The target is the bacterial large ribosomal subunit protein bL21.

Target sequence: MEAVQSVRAIIEAGGKQYEVAPGTVLRVEKLDIDEGSTFETDKVLMVRTADRVLFGTPYVEGAKVTATVVKHGRGRKLIVFKFKPKKRYMRKKGHRQWFTELLIDTIVVPATN

Starting binder: DDEAIDEVKEELKRQNASKGRPVREVKRKKDYALFRVDYKRDGVDYYQLINVYKDKKGLHFEFPQYPRPQ

Modelled complex:
Amino acid sequence: MEAVQSVRAIIEAGGKQYEVAPGTVLRVEKLDIDEGSTFETDKVLMVRTADRVLFGTPYVEGAKVTATVVKHGRGRKLIVFKFKPKKRYMRKKGHRQWFTELLIDTIVVPATN
Amino acid sequence: DDEAIDEVKEELKRQNASKGRPVREVKRKKDYALFRVDYKRDGVDYYQLINVYKDKKGLHFEFPQYPRPQ
């Protein structure tokens, strides 16, 4: 086994949280970045390795996650009838959300507290 | 088990003690805990909530609300 050290992070994207590791494929709300290009974010809420967990307040300083934009696409149709105050929600009729698919490349772990 | 969650609590305290950021255990149940970290940024008081959940796959973390002013 390569010494990947089970590095994982939780990142924030589009108001949502995702637990990721190198090699993770995830879909987030569409990013304005060309396919094949690198995406970087410092919105890292937590980083864990084999021997420690770093917690952000709100983000872990010095932490960074890089990913490759694999593709953009449209997600499945969403029909939401939840009981919430109707504010900035999508309309109740069906609407597909654009997404960006990312392949996580690197998680940069800061050296200190 | 409870030892794993206790270890998380101590690590949270350790990471925030030198920065004057109080850590409080808000809730504790079998295989679950909710912690709170209070901090100040640019003169504004904030807090961060951290859910810690343990299952057969290990520890999982969730940040139920992004930090916001108190």
């Amino acid at each position: 086994m390569e010494a990947v050290q089970s590095v994982r992070a939780i990142i924030e994207a589009g108001g949502k949280q995702y637990e990721v590791a190198p090699g993770t494929v995830l879909r987030v709300e569409k990013l304005d970045i060309d396919e094949g290009s690198t995406f970087e974010t410092d919105k890292v809420l937590m980083v864990r390795t084999a021997d420690r967990v770093l917690f952000g307040t709100p983000y872990v300083e010095g932490a960074k996650v890089t990913a490759t934009v694999v593709k953009h696409g449209r997600g499945r149709k969403l029909i939401v009838f939840k009981f919430k105050p109707k504010k900035r929600y999508m309309r109740k009729k069906g609407h597909r959300q654009w997404f960006t698919e990312l392949l996580i490349d690197t998680i940069v772990v800061p050296a200190t507290n | 088990d409870d030892e794993a969650i206790d270890e998380v609590k101590e690590e949270l305290k350790r990471q925030n003690a030198s920065k004057g950021r109080p850590v409080r255990e808000v809730k504790r149940k079998k295989d679950y805990a909710l912690f709170r970290v209070d901090y100040k940024r640019d003169g504004v008081d904030y807090y961060q909530l951290i859910n810690v959940y343990k299952d057969k796959k290990g520890l999982h973390f969730e940040f139920p609300q992004y930090p916001r002013p108190q």

Every structure and every effect on binding described here was computed by a model that predicts and scores interfaces, and none was measured.

## Variant 1: Y39F/F63K

Y39F/F63K scored far below the starting design. In that design, binder F63 on strand 4 lay against target I10, Q17, L45 and M46 and made a backbone hydrogen bond to Q17, while binder Y39 on strand 2 rested on target T57 and P58. The variant could not be placed on the target with confidence. Y39F removes only a hydroxyl, whereas F63K puts a charge on a largely nonpolar patch, so the lysine is the likelier cause, though the two were not separated.

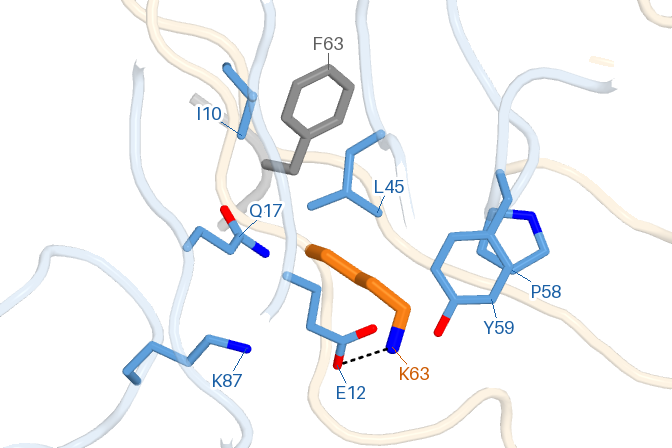
F63K is shown with the old side chain in gray, the new one in orange, and target residues, including I10, Q17 and L45, in blue. Each close-up shows one of several predicted models, with close polar atoms joined by dashes; the text goes by what most predictions agree on, which may be fewer bonds.

## Variant 2: Y53R/P67R

With Y53R/P67R, the binder scored above the starting design, and this variant became the running best. Binder position 53 on strand 3 had no consistent target contact as either residue. On strand 4, P67 had touched target P58, and the arginine did not keep that contact. Elsewhere, binder F63 gained a contact with target F55, while binder V8 lost F55 and binder Q15 lost target L54. Neither arginine engaged the target steadily, so any benefit was probably indirect.

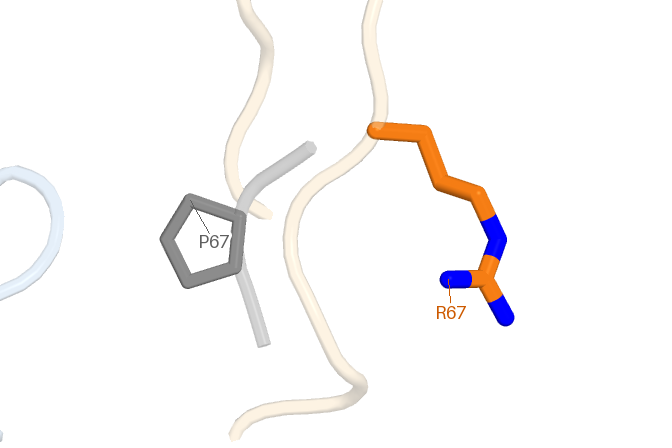
P67R is shown with the old binder laid onto the new pose, and no target residue is near enough to be drawn.

## Variant 3: P64H/R68A

P64H/R68A scored above the running best and replaced it. Binder position 64 on strand 4 only grazed target Q17 before and after, and loop position 68 had no lasting contact in either form. The new contacts lay elsewhere: binder E11 with target F55, binder R21 with target T57, and binder Q65 with target P58. Removing a proline may have let strand 4 settle more comfortably, but the contacts do not show which mutation mattered.

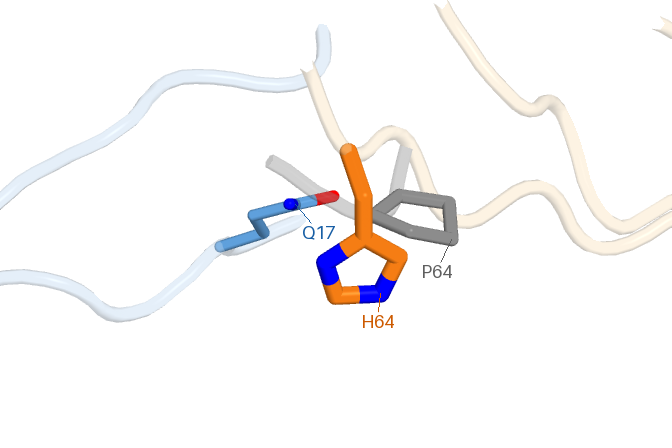
P64H is shown beside target Q17.

## Variant 4: F61P/F63L

F61P/F63L fell far below the running best. Binder F61 had covered target M46 and F55, and binder F63 had covered target L45, M46 and F55 alongside its backbone bond to Q17. With both strand 4 rings gone, the model found no reliable binding mode. Leucine is nonpolar but smaller than phenylalanine, and proline lacks a backbone NH and fits poorly in a strand. Lost packing and a distorted strand could both have contributed.

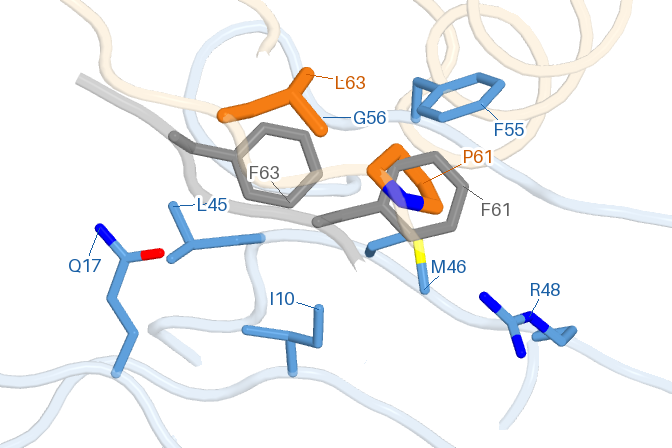
F61P and F63L are laid onto the earlier design's pose, near target I10, Q17, L45, M46 and F55.

## Variant 5: E11Q/Q48M

E11Q/Q48M scored about level with the running best and was not kept. On helix 1, binder E11 had touched target F55, whereas Q11 lay against target R52 and V53 and hydrogen-bonded to the V53 backbone. On strand 3, binder Q48 gave up a hydrogen bond to the backbone of target G56, and the methionine reached target P58. Binder Q15 also regained target L54, and binder R21 went from packing against target T57 to hydrogen-bonding with it. These exchanges appear to have roughly balanced out.

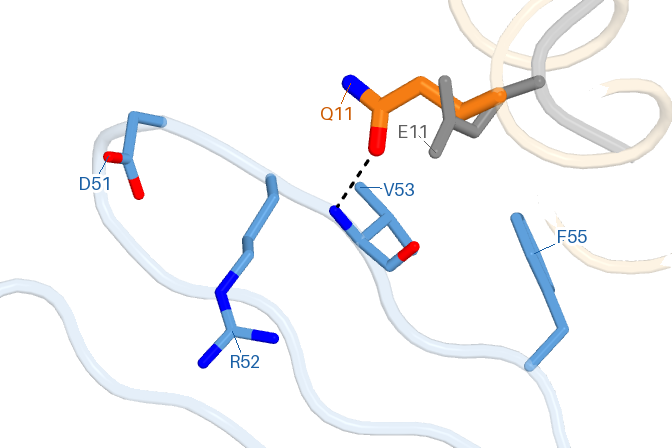
E11Q is shown with target D51, R52, V53 and F55.

## Variant 6: N16D/F61L

The score for N16D/F61L was far below that of the running best. Binder N16 on helix 1 had brushed target T57, and the aspartate made no regular contact. L61 still touched target F55 but no longer reached M46, and binder L59 lost its backbone hydrogen bond to target R48. New contacts from binder E11 to target V53 and from binder Q15 to F55 did not make up the difference. Leucine may be too small to span M46 and F55, although the added charge at position 16 could share the blame.

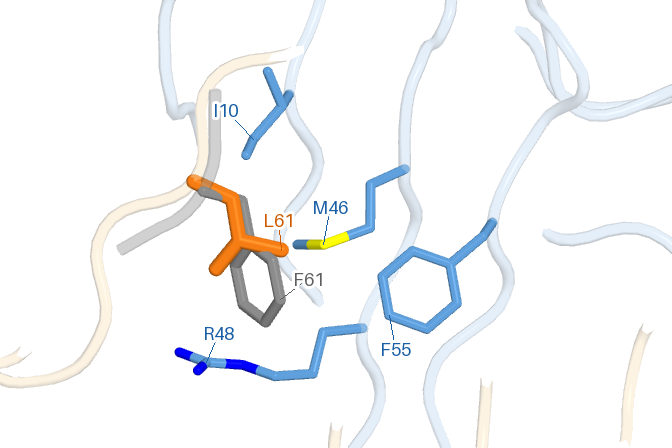
F61L is shown among target I10, M46, R48 and F55.

## Variant 7: L12M/L59F/F61Y

The triple mutation L12M/L59F/F61Y scored below the running best. Binder M12 on helix 1 lay against target F55, as the leucine had. Binder Y61 kept target M46 and F55 and added I10. However, F59 on strand 4 only skimmed target R48, without the backbone bond that L59 had made, and binder E11 lost F55. This was a milder drop than in the variants that removed the ring at position 61, which suggests that an aromatic group matters there. Its cause could be the lost bond, the new hydroxyl in nonpolar surroundings or the more flexible methionine.

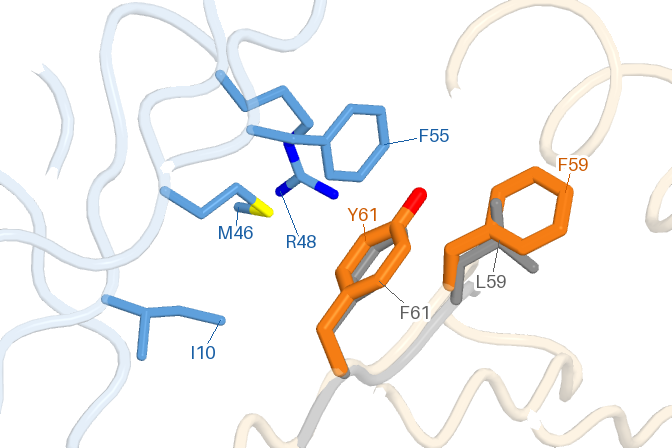
F61Y and L59F are shown with target I10, M46, R48 and F55.

## Variant 8: Q15E/F61A/Q65H

Q15E/F61A/Q65H landed far below the running best. Binder Q15 on helix 1 had hydrogen-bonded to the backbone of target V53 and F55, binder F61 had covered target M46 and F55, and binder Q65 had touched target P58. The variant's placement was too uncertain to assign new contacts. Glutamate lacks the amide NH2 with which glutamine can bond to a backbone carbonyl, and alanine leaves the space of a ring empty. Either could account for the drop, so little could be learned about Q65H.

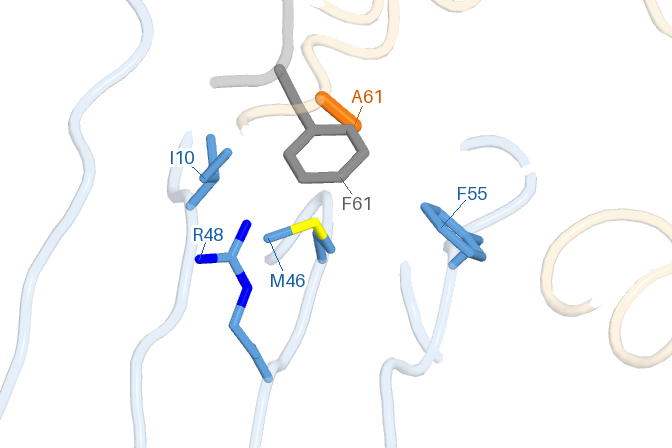
F61A is laid onto the earlier design's pose, with target I10, M46, R48 and F55.

## Variant 9: D1G/R21N

D1G/R21N came in above the running best and was carried forward. Both positions lie in binder loops. Position 1 had no stable target contact before or after, and the shorter N21 only grazed target T57, against which R21 had packed. The contacts do not explain the gain, though they suggest that the arginine's packing was dispensable.

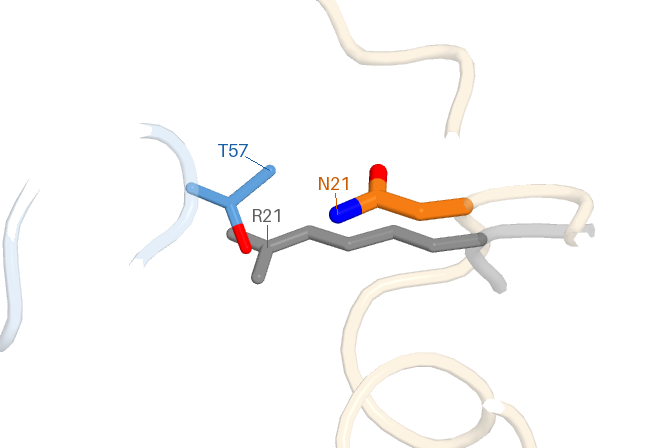
R21N is shown next to target T57.

## Variant 10: L12R/Q65N

L12R/Q65N scored far below the running best. Binder R12 still lay against target F55, and binder N65 still touched target P58. Binder R41 gained P58, while binder N16 lost a hydrogen bond to target T57. With so much retained, the contacts alone do not account for the size of the drop. One plausible reading is that a charged arginine is a poor substitute for leucine beside the F55 ring, but the shorter side chain at position 65 may also have counted.

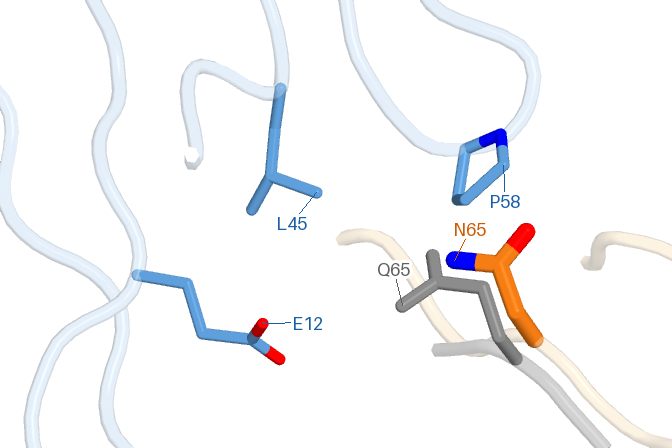
Q65N is shown with target E12, L45 and P58.

## Variant 11: Q15S/F63S

Introducing Q15S/F63S put the score far below the running best. No dependable pose emerged. Serine is probably too short to reproduce the bonds from binder Q15 to the backbone of target V53 and F55. It also offers almost nothing to the nonpolar surface of target L45, M46 and F55 that binder F63 had covered. Since helix 1 and strand 4 each lost an anchor, the effect could not be assigned to either.

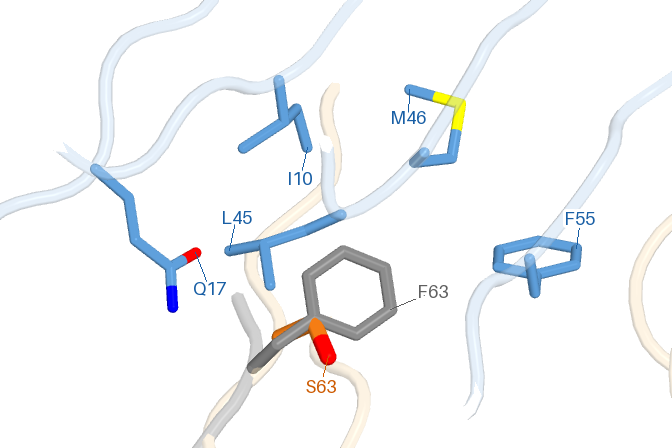
F63S is shown with target I10, Q17, L45, M46 and F55.

## Variant 12: L12F/H64N

L12F/H64N scored below the running best. Binder F12 kept the contact with target F55, and binder N64 was as marginal to target Q17 as the histidine had been. Binder V37 gained target T57 and binder F63 gained target I10, so the contacts offer no clear reason for the decline. Methionine, arginine and phenylalanine at position 12 had all touched F55, and all came in variants that scored lower. Leucine may fit that space best, although each replacement had other mutations alongside it.

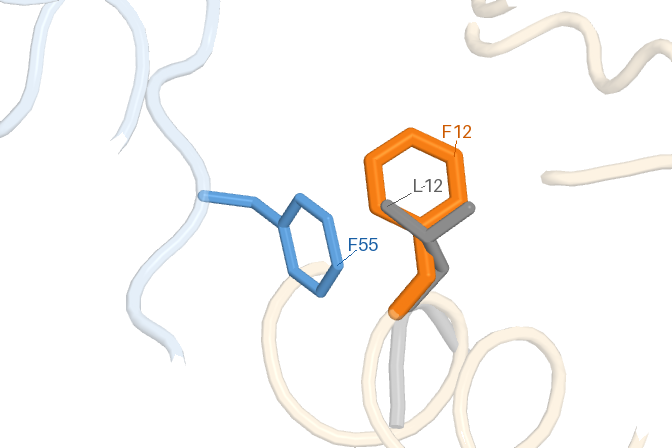
L12F is shown against target F55.

## Variant 13: Q48L/E62L/Q65H

Q48L/E62L/Q65H rose above the running best and took its place. Binder H65 on strand 4 kept the contact with target P58 and added a hydrogen bond to target E12. Binder L48 only skimmed target G56, losing the glutamine's bond to that backbone, and binder position 62 remained barely in reach of target Q17. Binder F63 extended its packing to target I10 and Q17. Meanwhile, binder E11 lost target F55, and the hydrogen bonds from binder N16 to target T57 and from binder L59 to target R48 disappeared.

Histidine suits this spot chemically, since its ring can lie against a proline while donating a hydrogen bond to a carboxylate. That may explain the gain, but either leucine could have contributed. Q65H was also present in variant 8, which suggests that the drop there came from Q15E or F61A.

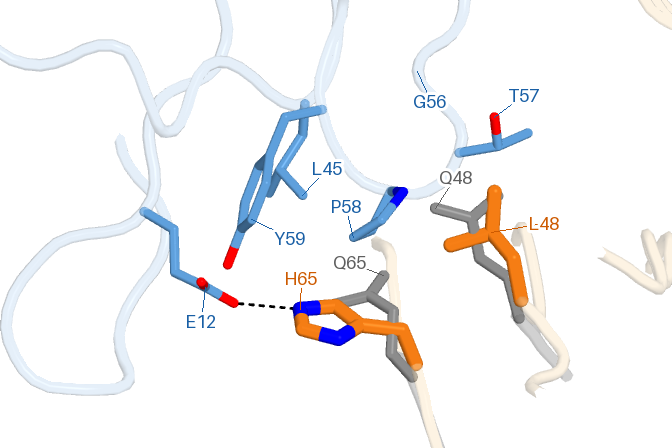
Q65H and Q48L are shown with target E12, L45, G56, T57, P58 and Y59.

## Variant 14: R41I/F63R

For R41I/F63R, the score was far below the running best. Binder I41 on strand 2 packed against target P58, which the arginine had only brushed. Binder R63 kept the backbone bond to target Q17 and the contact with L45, and it formed hydrogen bonds to the backbone of target G56 and P58. It lost the ring's packing with I10, Q17, M46 and F55, and binder H65 lost its bond to target E12. Binder Q15, I50 and L59 regained contacts with target L54, F55 and R48, respectively. New polar bonds apparently could not replace the burial of a nonpolar patch.

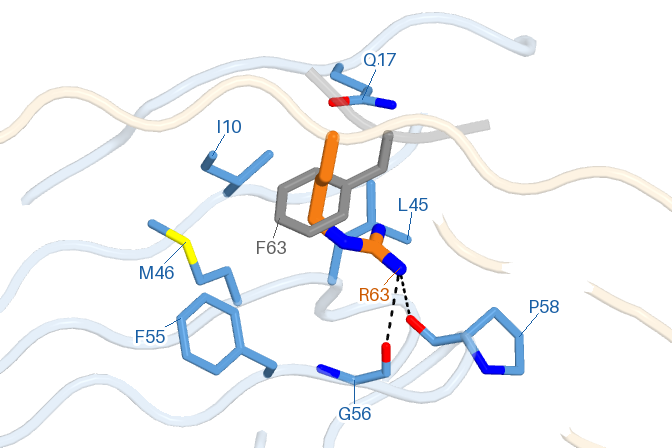
F63R is shown with target I10, Q17, L45, M46, F55, G56 and P58.

## Variant 15: Y39N/H65I

Y39N/H65I scored far below the running best. Binder Y39 had spanned target T57 and P58, whereas the asparagine only just reached T57. Binder I65 still touched P58, but its side chain cannot hydrogen-bond to target E12. Binder E11 regained target F55. Both mutations took something away around the target loop containing P58, and either loss could have driven the result.

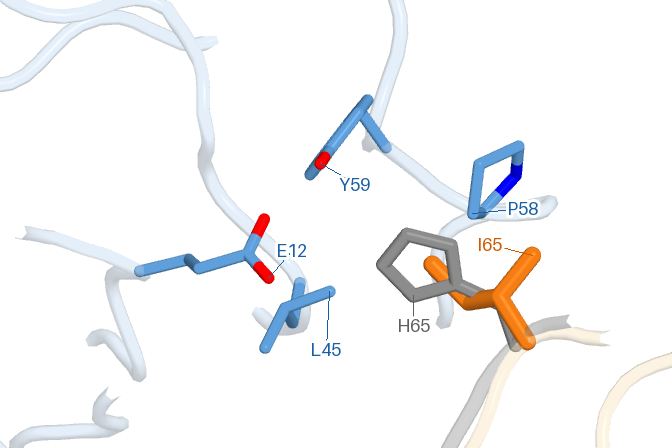
H65I is shown with target E12, L45, P58 and Y59.

## Variant 16: F63K/H65R

F63K/H65R came out far below the running best. Binder K63 retained the backbone bond to target Q17, touched L45 and hydrogen-bonded to the L45 backbone, but it no longer covered I10, M46 or F55. Binder R65 touched target P58 and, despite its positive charge, did not keep the bond to target E12. Binder L59 recovered its backbone bond to target R48. As in variant 14, the backbone link at position 63 survived while most of the packing went, which points to the ring as the important part. H65R may have added to the loss.

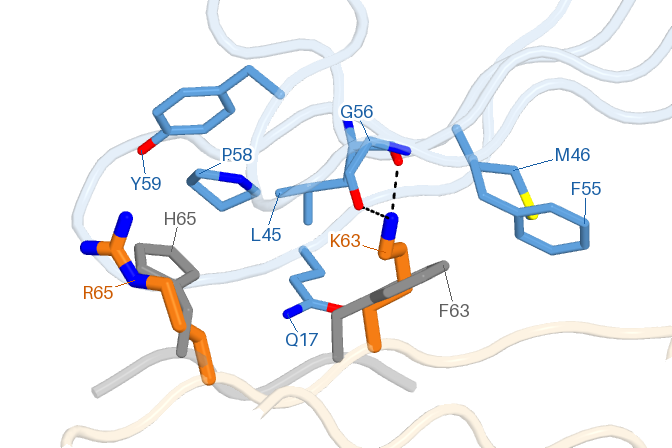
F63K and H65R are shown with target Q17, L45, M46, F55, G56, P58 and Y59.

## The final design

Variant 13 was the best design overall. It scored far above the starting design and had a confidently predicted interface. It carried Y53R/P67R, P64H/R68A, D1G/R21N and Q48L/E62L/Q65H.

Final binder: GDEAIDEVKEELKRQNASKGNPVREVKRKKDYALFRVDYKRDGVDYYLLINVRKDKKGLHFLFHHYRAPQ

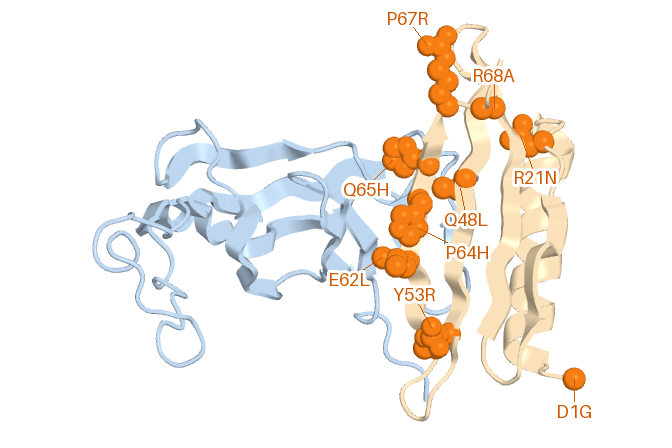
The final complex is shown with the target in pale blue, the binder in pale orange, and side chains that differ from the start as orange spheres.

## What the predictions favor

The predictions favor a binder that covers the target's nonpolar patch of I10, L45, M46 and F55 with phenylalanines at binder positions 61 and 63, with the backbone of position 63 bonded to target Q17. On helix 1, they favor leucine at position 12 against target F55 and glutamine at position 15 to bond with the backbone of target V53 and F55. Around target P58, they favor tyrosine at binder position 39, which also covers target T57, and histidine at position 65, which also bonds to target E12.

The changes to avoid are charged or smaller residues at binder position 63, loss of the ring at position 61, and replacement of L12, Q15, Y39 or H65. Extra contacts elsewhere did not rescue such variants, and several gains came from positions that hardly touched the target. Because every variant combined mutations, each positional preference is an inference, best supported for the rings at positions 61 and 63.